Target, bacterial holo-[acyl-carrier-protein] synthase: MVKGVGIDIVSVKRIEKILNTYGYRFIKRILSDSELKELEKKGNTAEFLAGRFAVKEAITKTLDKATPFNQIEIIYNENSKPMVRNFPDIFISISHEKDFAIAVAIRVKI

Starting nanobody, numbered sequentially along the chain: QVQLQESGGGLVQAGGSLRLSCAASGRTYRISSVGWFRQAPGKEREFVAAINWYSGTTKYVDSVKGRFTISRDNSKNTVYLEMNSLKPEDTAVYYCGASTDPDAITDSTADYDYWGQGTQVTVSS

Computed backbone of the complex, before any changes:
Amino acid sequence: MVKGVGIDIVSVKRIEKILNTYGYRFIKRILSDSELKELEKKGNTAEFLAGRFAVKEAITKTLDKATPFNQIEIIYNENSKPMVRNFPDIFISISHEKDFAIAVAIRVKI
Amino acid sequence: QVQLQESGGGLVQAGGSLRLSCAASGRTYRISSVGWFRQAPGKEREFVAAINWYSGTTKYVDSVKGRFTISRDNSKNTVYLEMNSLKPEDTAVYYCGASTDPDAITDSTADYDYWGQGTQVTVSS
Repeated sequence: MVKGVGIDIVSVKRIEKILNTYGYRFIKRILSDSELKELEKKGNTAEFLAGRFAVKEAITKTLDKATPFNQIEIIYNENSKPMVRNFPDIFISISHEKDFAIAVAIRVKI
Repeated sequence: QVQLQESGGGLVQAGGSLRLSCAASGRTYRISSVGWFRQAPGKEREFVAAINWYSGTTKYVDSVKGRFTISRDNSKNTVYLEMNSLKPEDTAVYYCGASTDPDAITDSTADYDYWGQGTQVTVSS
């Protein structure tokens, strides 16, 4: 049974403007330590952040109370599917188009 | 820690072209802008060009405008300096620097937090 659904869309250019203003301070508020290490390997900071911002906004819409984004950890299973660490009841998907990232989160009753 | 490594220097005839690369590694998400500087023997290190990492806004010293182009490849964490119509007075060691200050495209060496080792550019007559 679905308990909640969240969706969010994020402009990469909007993220770039925020990064131009706040730089690393913004990144630290959004990403967990493990995600910072992942970013070191991938590059393209604004595109990566747009996806993580979108999915964490979507996740937050399924939660009863706000959780700091840097405490929501996105990981991958053995099939390279994104998951939320310690939230087995939340399923996510992230998609990128050149100028935007979109994400969905579905919370289910277990 | 950000590490910077320059490449692409060498010997070229006057009027020729070179493309310098500045490859960033480590905590590259800390970078807000990258600048190229150069130092000829017996001279102070001087500003050449800078680019804001996110906005793409550029700044050049007047002596290189129209000849040099700075650019960034987001997928490679690399900044380039395309140098055309090279002159003997362009001969120097070229350094890239990275600033973590989000407010700055700056021509001051004091505002850059990380530096590469430099690459020699020699322009012969």

Every structure and binding outcome described here was computed, and none was measured.

## Round 1: positions 26 and 29

The binder's CDR1 received phenylalanine in place of Gly26 and tryptophan in place of Tyr29. Gly26 had only grazed target Glu40, whereas Tyr29 lay against Tyr24, Ile27, Leu36, Leu39, Glu40 and Thr45, a largely helical and partly hydrophobic patch. The variant was predicted to bind far less tightly than the incumbent, here the starting design. No reliable pose emerged, and the loss could not be assigned to either mutation from this round alone.

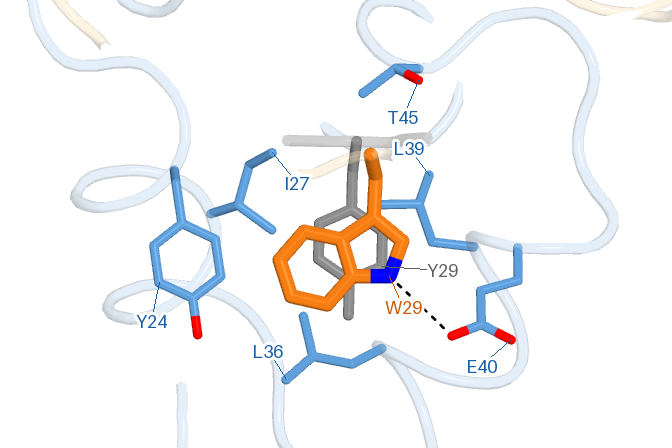
Tryptophan in place of Tyr29 near target Tyr24, Ile27 and Leu39, with the old side chain gray, the new one orange and target residues blue. Dashes in these pictures mark polar contacts in a single prediction; the text goes by what most predictions agree on, which may be fewer bonds.

## Round 2: positions 26 and 29

The same binder sites took leucine in place of Gly26, beside target Glu40, and arginine in place of Tyr29, on the Tyr24 patch. The computed verdict was a large impairment of binding. The complex could not be modelled with confidence. A charged arginine may have suited the patch's leucines and isoleucine poorly, and leucine may have restricted the loop.

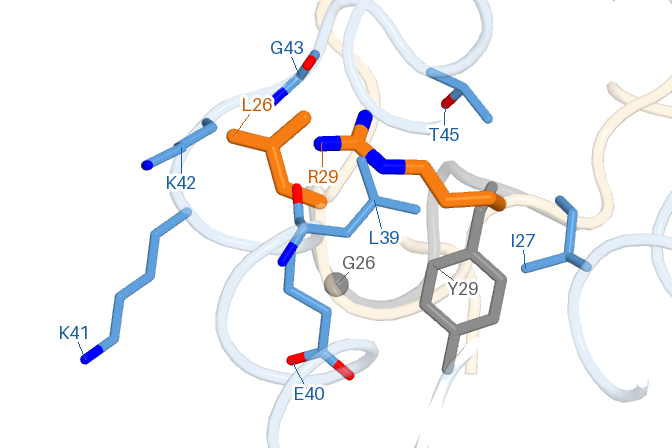
Arginine in place of Tyr29 and leucine in place of Gly26, overlaid on the incumbent's pose near target Ile27, Leu39 and Glu40.

## Round 3: position 54

CDR2 received tryptophan in place of Tyr54, which had rested on target Glu16, Leu19 and Asn20. Engineered into the incumbent, the mutation loosened predicted binding. With no dependable pose, there were no contacts to explain why.

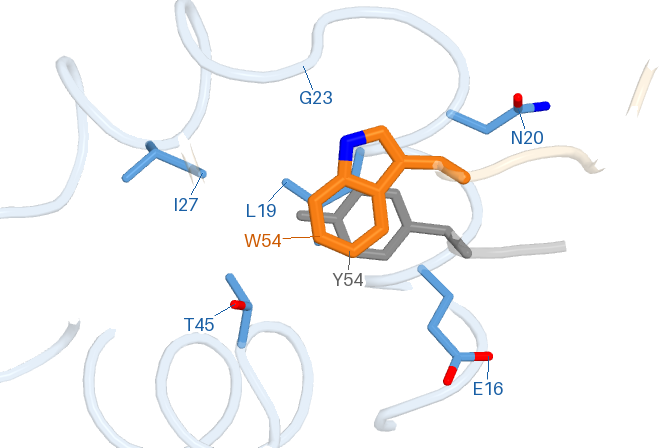
Tryptophan in place of Tyr54 near target Glu16, Leu19 and Asn20.

## Round 4: position 29

Tryptophan in place of binder Tyr29, the residue covering the target's Tyr24 patch, was tested alone. In the prediction, this mutant looked like an improvement, and it became the incumbent. Trp29 retained Tyr24, Ile27, Leu36 and Leu39, gave up Thr45, reached Lys28 and hydrogen-bonded to Glu40. Thr100 in CDR3 also settled against target Tyr24. The indole probably covered the hydrophobic surface more fully while offering a donor to the glutamate. The result implicated Phe26 in the loss in round 1.

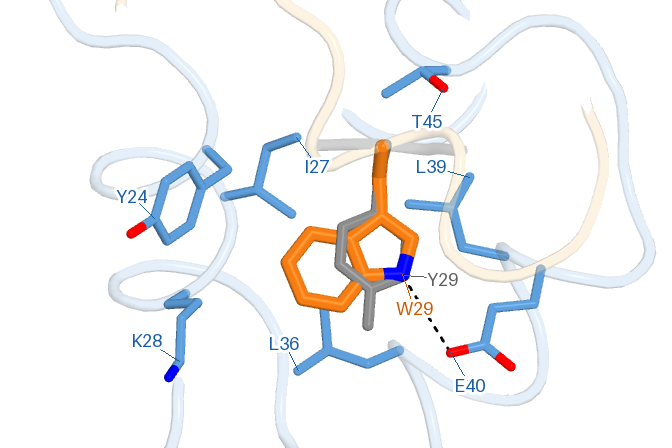
Tryptophan in place of Tyr29 among target Tyr24, Ile27, Lys28, Leu36, Leu39 and Glu40.

## Round 5: position 29

The binder next carried serine in place of Trp29, whose ring spanned the patch from target Tyr24 to Glu40. Predicted binding went down sharply, and no credible pose was found. Serine was presumably too small and polar to cover Ile27, Leu36 and Leu39.

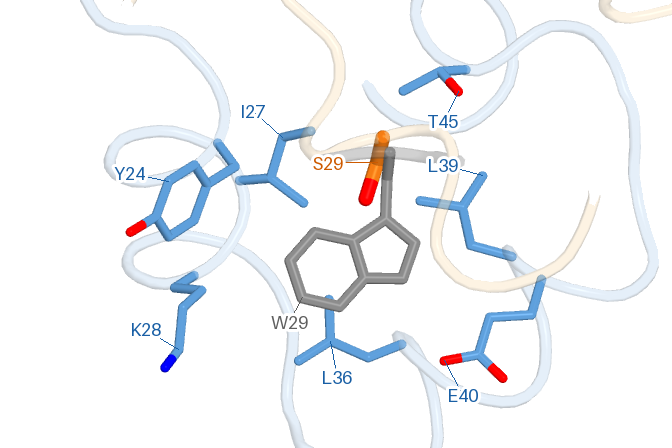
Serine in place of Trp29, overlaid on the incumbent's pose near target Ile27, Leu36 and Leu39.

## Round 6: positions 26 and 54

Aspartate in place of binder Gly26, at the edge of target Glu40, was combined with arginine in place of Tyr54, then resting on target Leu19 and Asn20. This variant was expected to bind much more weakly than the incumbent. Its placement was uncertain, but repulsion between Asp26 and Glu40 and the loss of a ring against Leu19 were both plausible causes.

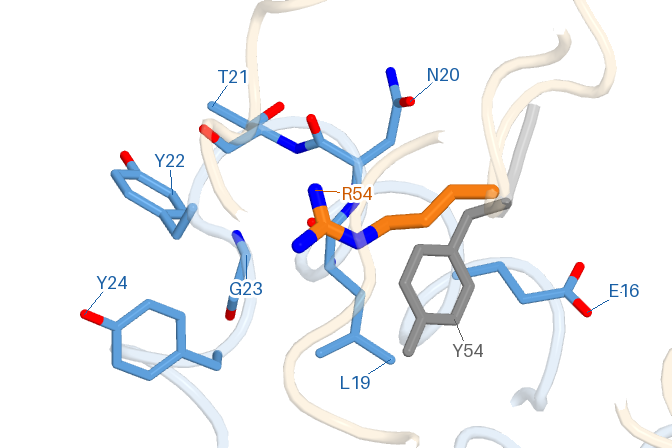
Arginine in place of Tyr54, overlaid on the incumbent's pose near target Glu16, Leu19 and Asn20.

## Round 7: positions 29 and 54

The binder took tyrosine in place of Trp29, on the target's Tyr24 patch, and phenylalanine in place of Tyr54, against target Leu19 and Asn20. The modelled verdict was a severe impairment of binding. Tyr29 hydrogen-bonded to Glu40 but missed Lys28, and binder Thr100 left Tyr24. Phe54 kept Leu19 but exchanged Asn20 for Thr45. Undoing round 4 probably explained part of the loss, and removing the hydroxyl at position 54 may have added to it.

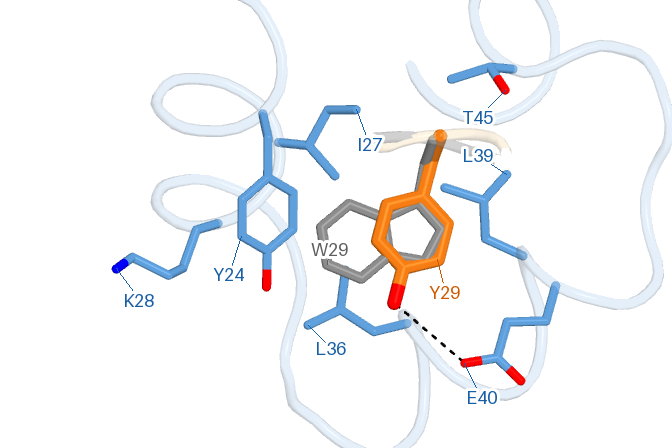
Tyrosine in place of Trp29 near target Tyr24, Lys28 and Glu40.

## Round 8: positions 30 and 52

CDR1 received tyrosine in place of Arg30, which leaned on target Tyr24, and CDR2 received lysine in place of Asn52, which hydrogen-bonded to target Asn20. Built into the incumbent, the pair greatly tightened predicted binding, and both mutations were carried forward. Tyr30 remained on Tyr24, while Lys52 kept the bond to Asn20 and also packed against it. Binder Ser55 added another hydrogen bond to Asn20, although Trp29 lost its bond to Glu40. Ring-to-ring packing and fuller engagement of Asn20 could each have helped, but neither mutation was tested alone.

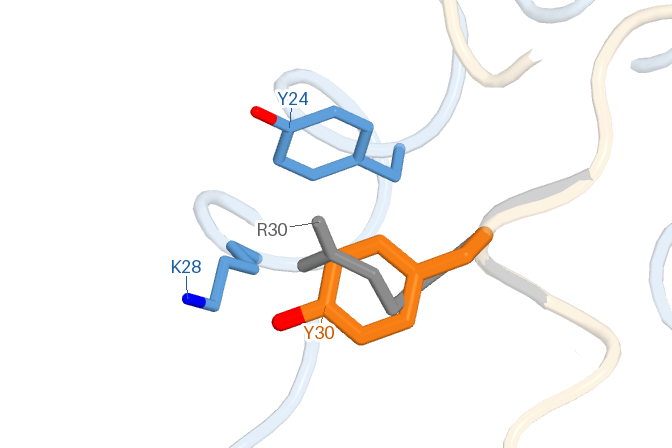
Tyrosine in place of Arg30 beside target Tyr24 and Lys28.

## Round 9: positions 26 and 55

Proline in place of binder Gly26, which skimmed target Glu40, was paired with glutamine in place of Ser55, which touched and hydrogen-bonded to target Asn20. In the prediction, the mutant looked essentially unchanged in binding, and it was not retained. Pro26 stayed peripheral, and Gln55 preserved the Asn20 bond while reaching Lys17. Binder Arg27 came close to the like-charged target Lys37, possibly offsetting any gain. Glycine was evidently not essential at position 26.

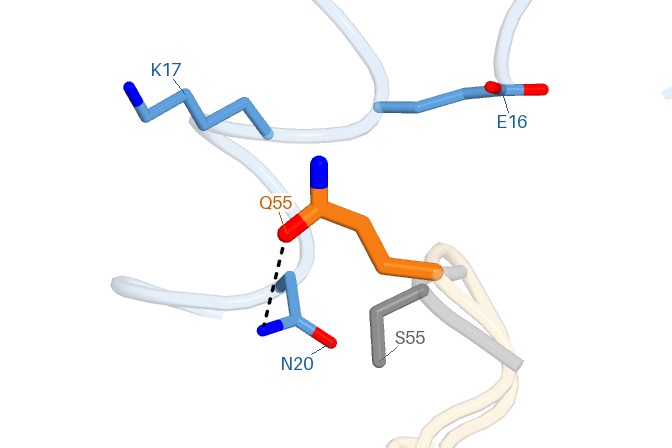
Glutamine in place of Ser55 near target Glu16, Lys17 and Asn20.

## Round 10: positions 32 and 100

The binder received aspartate in place of Ser32, which brushed target Gly23, and serine in place of Thr100, which lay against target Tyr24. With these applied, computed binding went down. Asp32 only grazed Leu19 and Asn20, Ser100 still met Tyr24, and binder Pro102 lost contact with Gly23. An unpaired charge at the interface or the loss of threonine's methyl group may have been responsible.

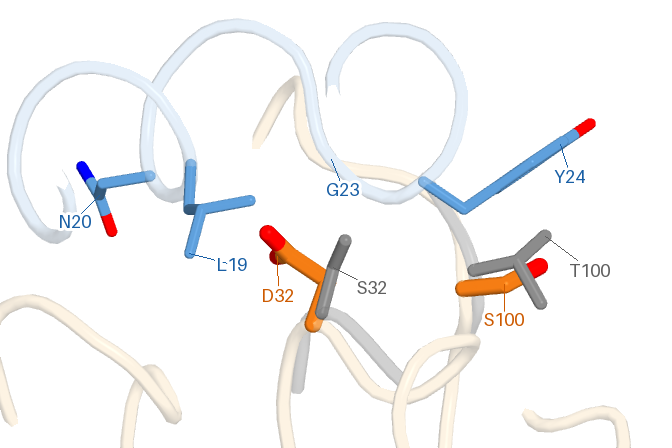
Serine in place of Thr100 and aspartate in place of Ser32 near target Leu19, Asn20, Gly23 and Tyr24.

## Round 11: positions 29 and 55

Isoleucine in place of binder Trp29, on the target's Tyr24 patch, accompanied histidine in place of Ser55, a hydrogen-bond partner of target Asn20. The variant was predicted to bind far less tightly than the incumbent and yielded no trustworthy pose. Hydrophobicity without a broad ring may have been insufficient at position 29, although His55 could also have contributed.

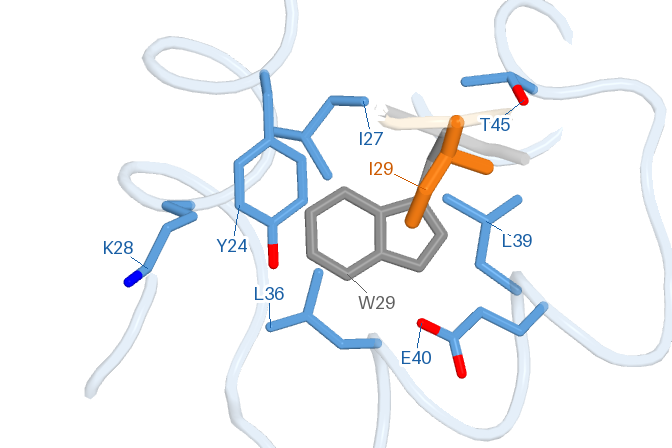
Isoleucine in place of Trp29 near target Tyr24, Ile27, Leu36 and Leu39.

## Round 12: positions 54 and 103

CDR2 took tryptophan in place of Tyr54, by then touching target Glu16, Leu19, Asn20 and Thr45. CDR3 took glycine in place of Asp103, which scarcely reached target Thr21. The computed verdict for binding was improvement, and the variant became the incumbent. Trp54 left Glu16 and lay against Leu19, Asn20, Ile27, Asn44, Thr45, Ala46 and Leu49, while Gly103 made no lasting contact.

The indole appeared to fill a hydrophobic recess between the target's helices. Yet the same mutation had lowered predicted binding in round 3, so any benefit probably depended on the intervening changes at positions 29, 30 and 52, or on Gly103. The gain could be credited only to the pair.

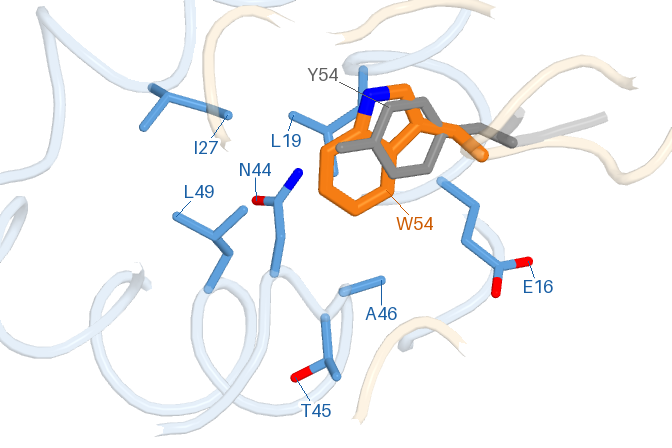
Tryptophan in place of Tyr54 among target Leu19, Ile27, Asn44, Thr45, Ala46 and Leu49.

## Round 13: positions 29 and 52

The binder carried leucine in place of Trp29, which covered the Tyr24 patch and again hydrogen-bonded to target Glu40, and histidine in place of Lys52, which bonded to target Asn20. Introduced together, the mutations greatly loosened predicted binding. No convincing pose resulted. Leucine lacked both the breadth and the donor of the indole, and histidine may have met Asn20 poorly.

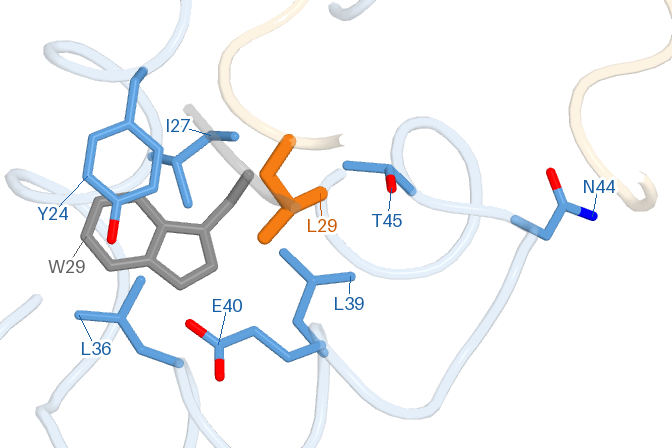
Leucine in place of Trp29 near target Tyr24, Ile27, Leu39 and Glu40.

## Round 14: positions 54 and 102

Valine in place of binder Trp54, which occupied the recess by target Leu19, was combined with lysine in place of Pro102, which rested on target Thr21 and Tyr22. As modelled, the mutant looked like a large step backward. Val54 touched only Glu16, Leu19 and Thr45, and Lys102 kept Tyr22 but approached the like-charged target Arg25. Binder Lys52 and Ser55 both lost their bonds to Asn20. A new hydrogen bond from framework Arg72 to the backbone of target Gly43 apparently could not offset the underfilled recess and the repulsion.

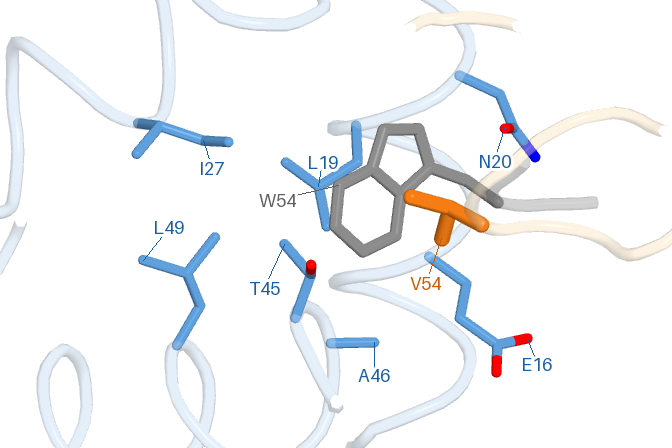
Valine in place of Trp54 near target Glu16, Leu19 and Thr45.

## Round 15: positions 52 and 102

The binder received serine in place of Lys52, bonded to target Asn20, and glycine in place of Pro102, set against target Thr21 and Tyr22. Predicted binding fell steeply. Ser52 still hydrogen-bonded to Asn20, and binder Gly103 gained a backbone bond to it, but Gly102 merely brushed the stretch from Asn20 to Gly23. Losing proline's packing and rigidity was a likely cause, though the shorter side chain at position 52 may also have mattered.

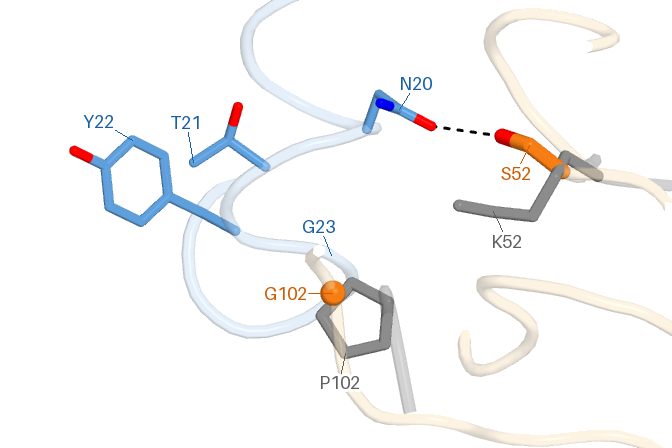
Glycine in place of Pro102 and serine in place of Lys52 near target Asn20, Thr21, Tyr22 and Gly23.

## Round 16: positions 30 and 54

Aspartate in place of binder Tyr30, against target Tyr24, was paired with glutamine in place of Trp54, in the recess by target Leu19. The variant was expected to bind far more weakly than the incumbent and could not be placed reliably. Exchanging two aromatic rings for polar groups probably removed much of the hydrophobic packing.

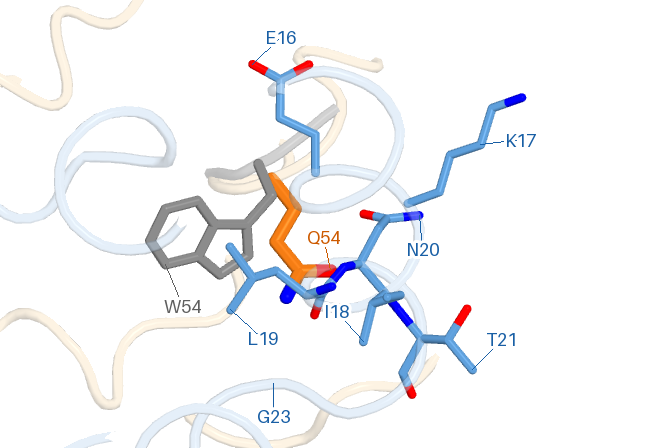
Glutamine in place of Trp54, overlaid on the incumbent's pose near target Glu16, Leu19 and Asn20.

## The resulting design and the target's preferences

The best design came from round 12 and differed from the start by Trp29, Tyr30, Lys52, Trp54 and Gly103. It had a confidently modelled interface and was predicted to bind far more tightly than the starting nanobody.

Final sequence: QVQLQESGGGLVQAGGSLRLSCAASGRTWYISSVGWFRQAPGKEREFVAAIKWWSGTTKYVDSVKGRFTISRDNSKNTVYLEMNSLKPEDTAVYYCGASTDPGAITDSTADYDYWGQGTQVTVSS

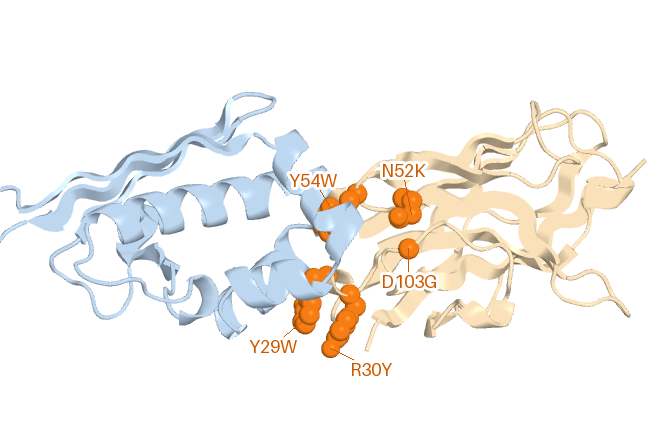
The final complex, with the target pale blue, the binder pale orange and side chains that differ from the start shown as orange spheres.

The predictions favored two large aromatic anchors on the binder. The best-supported was Trp29, which covered target Tyr24, Ile27, Lys28, Leu36 and Leu39 and hydrogen-bonded to Glu40. The other, Trp54, filled the recess lined by Leu19, Ile27, Ala46 and Leu49, but was favored only alongside the other retained mutations.

Around these anchors, the preferred models had binder Tyr30 and Thr100 against target Tyr24, the hydrogen-bonding side chains of Lys52 and Ser55 at Asn20, and the compact ring of Pro102 on Thr21 and Tyr22. Binder Thr28, Trp53, Asn74 and Asn77, none of which was varied, hydrogen-bonded to target Asn44, with Asn77 also reaching the Glu40 backbone.

The predictions disfavored variants with small, aliphatic, polar or charged residues at either anchor, and those with phenylalanine, leucine or aspartate at binder position 26. They also argued against aspartate at positions 30 and 32, and against glycine or lysine at position 102, where a positive charge approached target Arg25. Most of these mutations were tested in pairs, so their individual effects remained uncertain.